The target was an insertion element IS402-like domain-containing protein from Luteibacter.

Its sequence: MINDELWQQLAESLPGVPWGRKLHGKRDRAVFEVMAYLAVNGGHWFDVAPGGAGPSGLLCWRRYLAWREAGAWPELWRTLHAGLLAMGHGVAPRVPGHAVADMAPASFWASQRRSDAVAEAAG

The starting antibody Fv, numbered sequentially along each chain: VH: QVQLQQPGTDLVKPGASVKLSCKASGYIDTFNFFHWVKQRPGQGLEWIGNILAAFGEVNQNEKFKNKATLTVDKSSSTAYMHLSSLTSEDSAVYYCAIRLNGVDYWGQGTTLTVSS VL: DIVMTQSQKFMSTSVGDRVSVTCKASQNINRLLAWYQQKPGQSPKALIYSASNRASGVPDRFTGSGSGTDFTLTISDVQSEDLTEYFCEQLYNSIPTFGGGTKLEIK

Co-folded model of the target and the binder:
Amino acid sequence: MINDELWQQLAESLPGVPWGRKLHGKRDRAVFEVMAYLAVNGGHWFDVAPGGAGPSGLLCWRRYLAWREAGAWPELWRTLHAGLLAMGHGVAPRVPGHAVADMAPASFWASQRRSDAVAEAAG
Amino acid sequence: QVQLQQPGTDLVKPGASVKLSCKASGYIDTFNFFHWVKQRPGQGLEWIGNILAAFGEVNQNEKFKNKATLTVDKSSSTAYMHLSSLTSEDSAVYYCAIRLNGVDYWGQGTTLTVSS
Amino acid sequence: DIVMTQSQKFMSTSVGDRVSVTCKASQNINRLLAWYQQKPGQSPKALIYSASNRASGVPDRFTGSGSGTDFTLTISDVQSEDLTEYFCEQLYNSIPTFGGGTKLEIK
Repeated sequence: MINDELWQQLAESLPGVPWGRKLHGKRDRAVFEVMAYLAVNGGHWFDVAPGGAGPSGLLCWRRYLAWREAGAWPELWRTLHAGLLAMGHGVAPRVPGHAVADMAPASFWASQRRSDAVAEAAG
Repeated sequence: QVQLQQPGTDLVKPGASVKLSCKASGYIDTFNFFHWVKQRPGQGLEWIGNILAAFGEVNQNEKFKNKATLTVDKSSSTAYMHLSSLTSEDSAVYYCAIRLNGVDYWGQGTTLTVSS
Repeated sequence: DIVMTQSQKFMSTSVGDRVSVTCKASQNINRLLAWYQQKPGQSPKALIYSASNRASGVPDRFTGSGSGTDFTLTISDVQSEDLTEYFCEQLYNSIPTFGGGTKLEIK
């Protein structure tokens, strides 16, 4: 799901070394693959098993927290979401505890509900 | 709508210790970081560190590692900052803050005065 | 540490003017810069995150620009409540650092 163009756009918004920890971007593209999967299909961060070919859900969750705290996440989300839409993927429903409920901001969910209400009223 | 409650003032003597509190209310979960920021006139703002409520994990500016100790009581959604061996250099306003995806919530700050 | 420099400590302006506050980073910080407003006796208020994105509830007259090392907060049509202090903050490095502040004063 994360092609070269989308990855390049995402990378432009990434922080360097959050909180003095040595966090390296070696696997950040793979982290976005996991995030894209969870955004499209739903599921909890911790449903992504450790020890596979990609990063664990725990690692991805900690990356999300670090990027959120650096102020980078709103732009990262917009970029990721736009890329997913361009490839024909929708975002999974908001379910408490699912990763997408964390990743998409409250304003995203509010706009989705407002769009639904306008369409329903017009109907 | 998160609100952060801090005591308004604290007056302490040099050499003493103080424990500053930051109580969060409203829509909060244990995956929020409490940030602490120091503000002295003429020195601007300094980030002290943060603590993740869920696990008590601390990230801290090395400048403050021997001055400040960060803790959290997640059952009461209250973060604490313990300042030790106080000097006049520690007289400042201390803010706590929570950042949620482009929305910042700041306490009103605690004005700490260290005076003989 | 990344040093954030706001070269103008004070700037004079008038209501209705367009004013630009600058902030320079000692190294590339990509777009990981925030702007804050602080009124006397109040806590900081976030205005801009990631260089150019307005925080929720911030009026359109506030715009942020720049990337790399040079950043600008522009206030168009300055209002009387805007005559206060502004800080930048870098969030690229895990030790966030702030600029020294710029106070906007009435001309």

Every structure and binding outcome I'll describe was predicted, and none was measured.

## Design 1

If I had to sum up heavy N50L + E57R, the prediction was far worse binding than the starting antibody. Heavy Asn50 had grazed target Trp19, and heavy Glu57 had formed a salt bridge with target Arg62. Afterward, no reliable pose emerged. Arginine facing arginine suggested repulsion, although either replacement could have contributed.

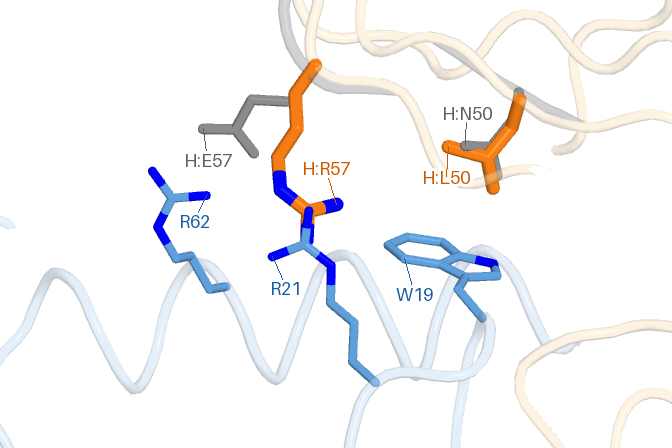
Heavy N50L + E57R laid onto the earlier pose, with old side chains gray, new ones orange, and target Trp19, Arg21 and Arg62 blue. The close-ups each come from a single predicted structure, whose polar contacts are dashed; only those that persist from model to model count as bonds in the text.

## Design 2

Carrying light Y49F + S50N, the antibody was predicted to bind about like the current lead, which remained the starting sequence. Light Tyr49's packing on target Pro74 dwindled to a touch, and light Ser50's hydrogen bond to the target Gly71 backbone disappeared. Light Asn53 also lost its hydrogen bonds to target Glu75 and Arg78, so these contacts seemed dispensable.

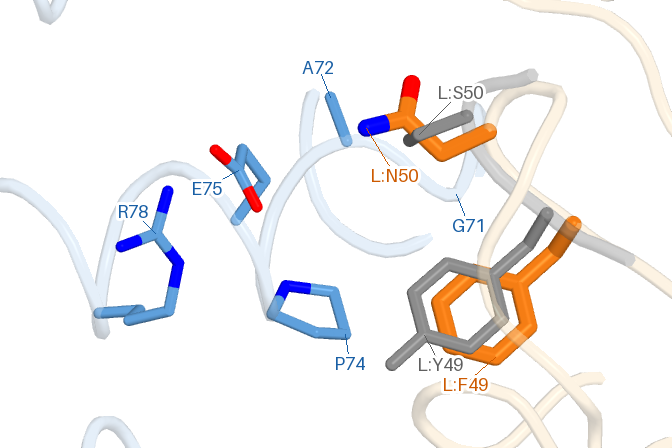
Light Y49F + S50N beside target Gly71, Pro74, Glu75 and Arg78.

## Design 3

Heavy L52I + light R31H came out with much looser predicted binding than the current lead. Heavy Leu52 had brushed target Trp61 and Leu65, while light Arg31 had made a salt bridge with target Glu75. The variant couldn't be placed confidently. Mostly uncharged histidine may have forfeited that bridge, or isoleucine's branching may have fitted poorly.

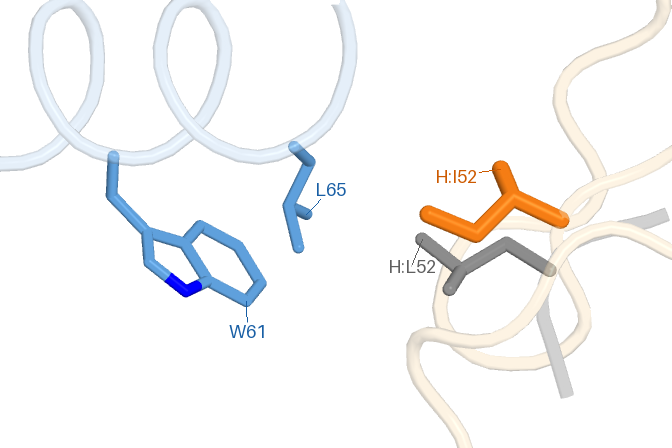
Heavy L52I beside target Trp61 and Leu65.

## Design 4

With heavy A53I + A54I, predicted binding went up, and this became the current lead. Neither CDR-H2 alanine had touched the target steadily. Heavy Ile53 still didn't, but Ile54 just reached target Trp61. Heavy Leu52 now packed against target Leu65, while light Asn53 lost its hydrogen bond to target Glu75. Perhaps the added hydrophobic bulk settled the loop against the helix.

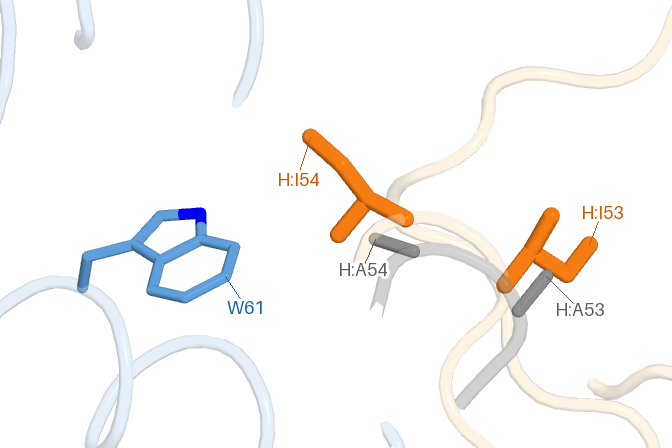
Heavy A53I + A54I with target Trp61.

## Design 5

For predicted binding, heavy R99V + light Y49W was very harmful. In the current lead, heavy Arg99 in CDR-H3 lightly touched target Glu69, and light Tyr49 rested on target Pro74. The variant had no dependable pose. Valine removed a positive charge near an acid and tryptophan demanded more room, and either might explain the drop.

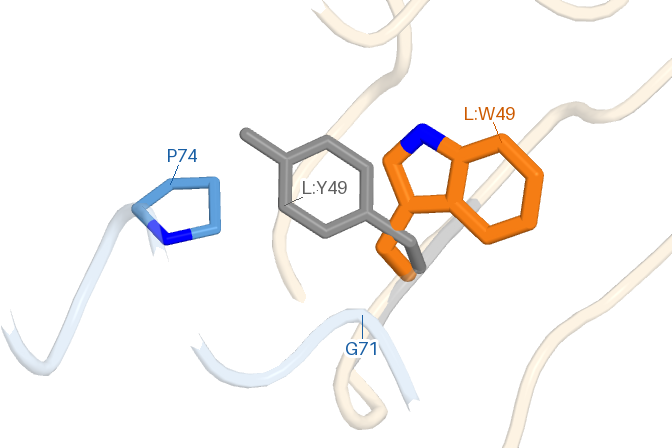
Light Y49W laid onto the earlier pose, beside target Gly71 and Pro74.

## Design 6

In a word, the prediction for heavy F31G + light N93S was neutral, so the current lead stayed. Glycine gave up heavy Phe31's packing against target Trp61 but kept the backbone hydrogen bond to target Arg68. Heavy Leu52 gained packing on that tryptophan, possibly compensating. Light position 93 made no steady contact before or after.

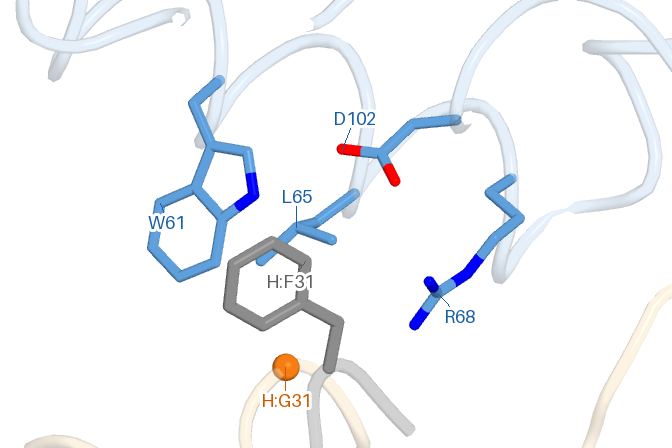
Heavy F31G with target Trp61, Leu65 and Arg68.

## Design 7

Carrying light L91R, the antibody was predicted to bind better and became the current lead. This CDR-L3 arginine packed against target Ala70, as leucine had. Heavy Phe33 and Asn59 gained packing on target Trp19, and heavy Leu52 on target Trp61, while light Tyr49 lost its packing on target Pro74. Here a single replacement earned the credit. Positive charge may have suited nearby target Glu69, though no new salt bridge appeared.

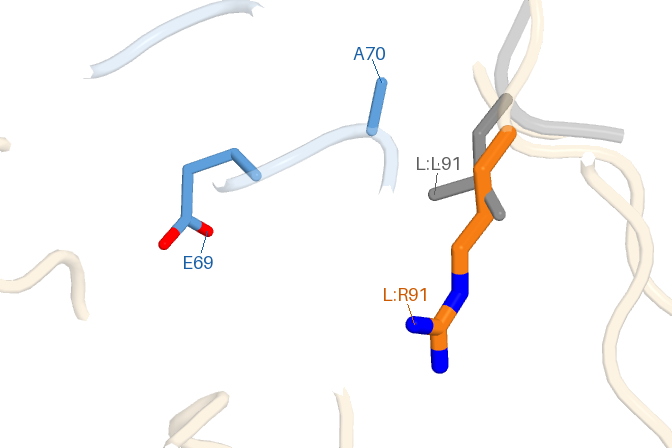
Light L91R beside target Glu69 and Ala70.

## Design 8

Light L32F + Y92P was modelled as binding far more loosely than the current lead. Light Leu32 had nestled among target Pro15, Ala70, Gly71 and Ala72. Light Tyr92 had lain against target Pro15 and Gly16, hydrogen-bonding backbone to backbone with the glycine. No convincing pose remained. Phenylalanine may have crowded its niche, and proline, rigid and lacking an amide hydrogen, may have disrupted the backbone pairing.

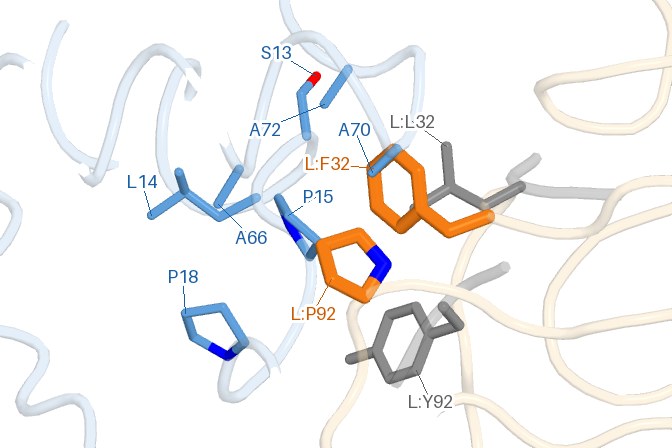
Light L32F + Y92P with target Leu14, Pro15, Ala70 and Ala72.

## Design 9

Heavy N50D + L52F sent predicted binding sharply down from the current lead. Heavy Asn50 had skimmed target Trp19, and heavy Leu52 had packed against target Trp61 and Leu65. The new pose was uncertain, so I could only suspect that a charge or a larger ring sat badly against this nonpolar surface.

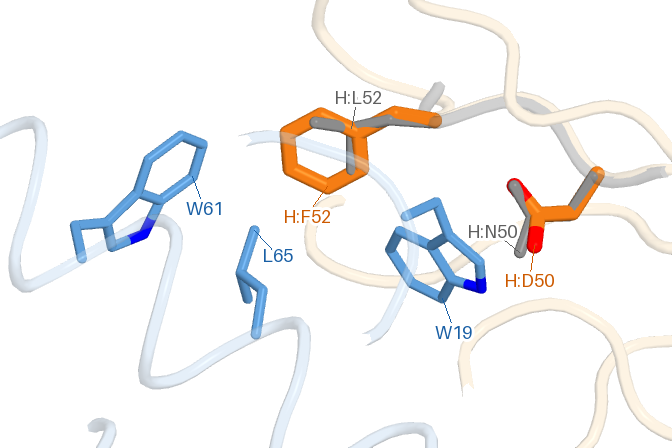
Heavy N50D + L52F laid onto the earlier pose, with target Trp19, Trp61 and Leu65.

## Design 10

Relative to the current lead, heavy F33L + light Y92M hurt predicted binding. Heavy position 33 kept target Leu65 and Glu69 but lost Trp19. Light position 92 still touched target Gly16 but lost Pro15 and the backbone hydrogen bond. The pose shifted, and other contacts went too, including heavy Arg99's hydrogen bond to target Glu69. One or both rings probably helped seat the antibody.

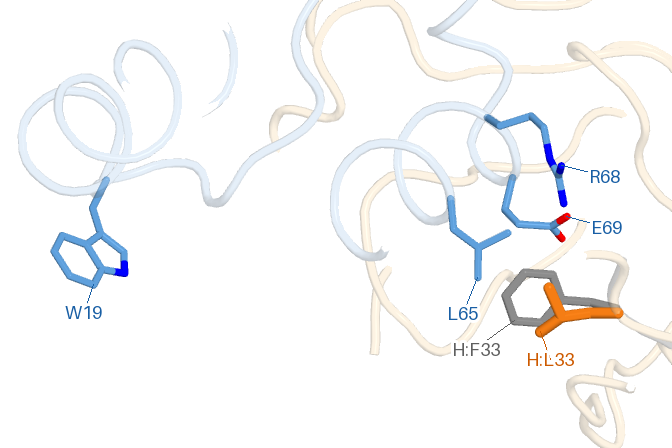
Heavy F33L with target Trp19, Leu65, Arg68 and Glu69.

## Design 11

My short summary of heavy F55Y + light R91P would be much worse, in prediction, than the current lead. Heavy Phe55 had leaned on target Trp61 and light Arg91 on target Ala70, but now no trustworthy pose emerged. Proline may have distorted CDR-L3, though I couldn't rule out tyrosine's added hydroxyl.

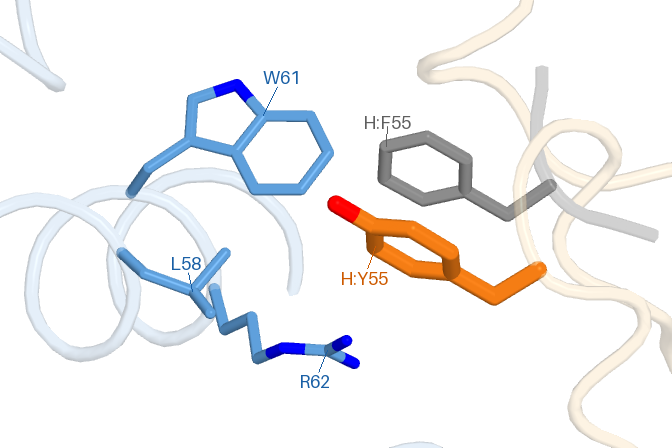
Heavy F55Y beside target Leu58, Trp61 and Arg62.

## Design 12

With heavy E57D + light P96D, the antibody was expected to bind better, and it took over as the current lead. The shorter heavy Asp57 kept the salt bridge to target Arg62, while light position 96 had no steady contact either way. New packing joined heavy His35 to target Glu69, heavy Phe55 to target Arg62, and light Asn93 to target Gly16. Some packing on target Trp19 and Trp61 was lost. Either replacement might have driven this rearrangement.

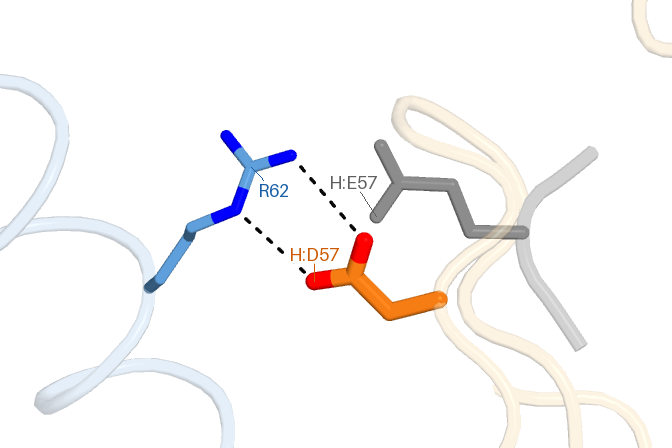
Heavy E57D beside target Arg62.

## Design 13

Heavy I54V + light Y92L came back with far weaker computed binding than the current lead. Heavy Ile54 had only grazed target Trp61, whereas light Tyr92 had held target Pro15 and Gly16. Losing the tyrosine seemed the likelier cause, but with paired replacements and no reliable pose, that remained an inference.

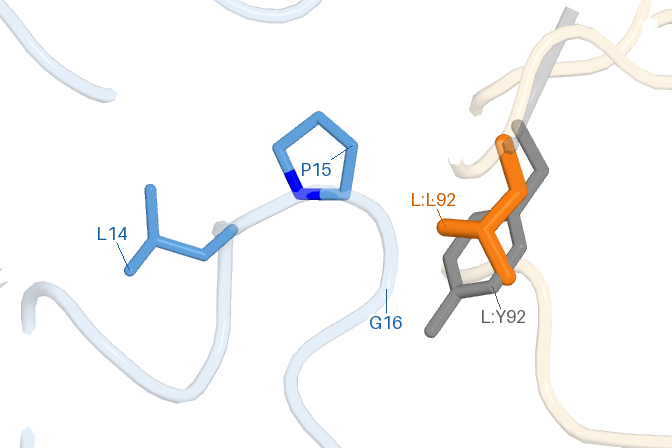
Light Y92L with target Leu14, Pro15 and Gly16.

## Design 14

Heavy F31G + D104T moved predicted binding up, making this the current lead. Glycine shed the ring's packing on target Trp61 and Leu65 and again preserved the backbone bond to target Arg68. Heavy position 104 made no steady contact with either side chain. Heavy Arg99 gained packing on target Glu69 and a hydrogen bond to its backbone, while light Ser50 lost its bond to target Gly71. Since F31G had earlier been part of a neutral pair, removing heavy Asp104's charge may have freed Arg99, though the background had also changed.

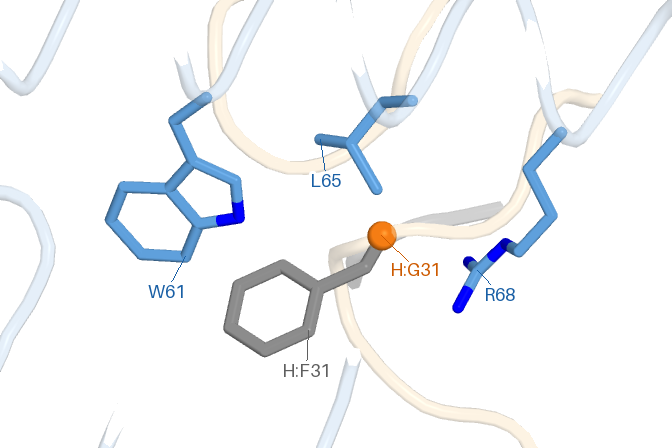
Heavy F31G beside target Trp61, Leu65 and Arg68.

## Design 15

For predicted binding, heavy F33L + light S50R was very damaging, and the current lead stood. Heavy position 33 kept target Glu69 but lost Leu65. Light Arg50 packed against target Gly71 and Pro74, where serine had merely brushed Gly71, and heavy Phe55 gained target Leu58. Those additions apparently couldn't offset the missing ring, or the arginine carried its own cost.

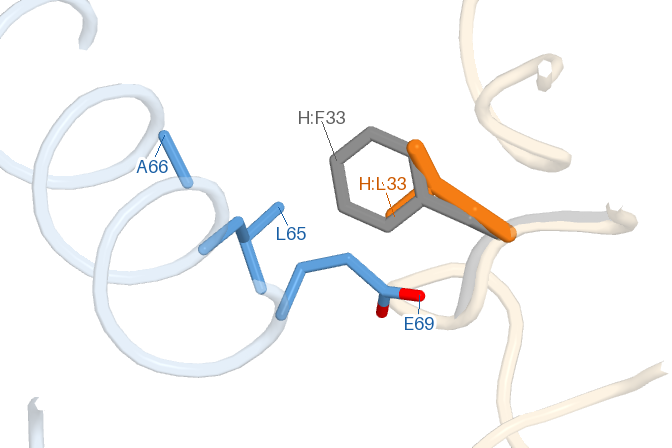
Heavy F33L with target Leu65, Ala66 and Glu69.

## What the predictions favored

The best was design 14, predicted to bind far better than the start, with a confidently modelled interface. It carried heavy F31G + A53I + A54I + E57D + D104T and light L91R + P96D.

Its sequence: VH: QVQLQQPGTDLVKPGASVKLSCKASGYIDTGNFFHWVKQRPGQGLEWIGNILIIFGDVNQNEKFKNKATLTVDKSSSTAYMHLSSLTSEDSAVYYCAIRLNGVTYWGQGTTLTVSS VL: DIVMTQSQKFMSTSVGDRVSVTCKASQNINRLLAWYQQKPGQSPKALIYSASNRASGVPDRFTGSGSGTDFTLTISDVQSEDLTEYFCEQRYNSIDTFGGGTKLEIK

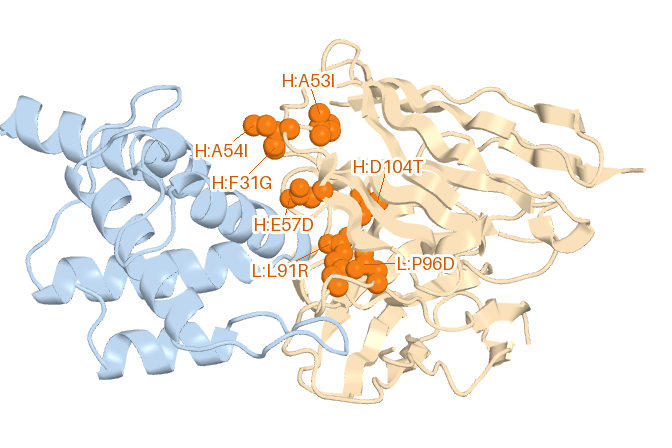
The final complex, with the target pale blue, the antibody pale orange, and side chains that differ from the start as orange spheres.

So what did this target want? The predictions favored hydrophobic side chains at heavy 33, 52, 54 and 55 over target Trp61 and Leu65. Around that patch, they favored an acid at heavy 57 for target Arg62, heavy His35 and Arg99 for target Glu69, and arginine at light 91 against target Ala70. Heavy 31 seemed to need only its backbone. Light Leu32 and aromatic Tyr92 held the target loop around Pro15, while light-chain hydrogen bonds to target Gly71, Glu75 and Arg78 looked expendable.

The predictions argued against removing the rings at heavy 33 or light 92, putting proline at light 91 or 92, reversing heavy 57's charge, or replacing heavy Asn50, Leu52 or Arg99. Each of those warnings came from paired replacements, so I'd treat them as likely risks whose individual effects remained untested.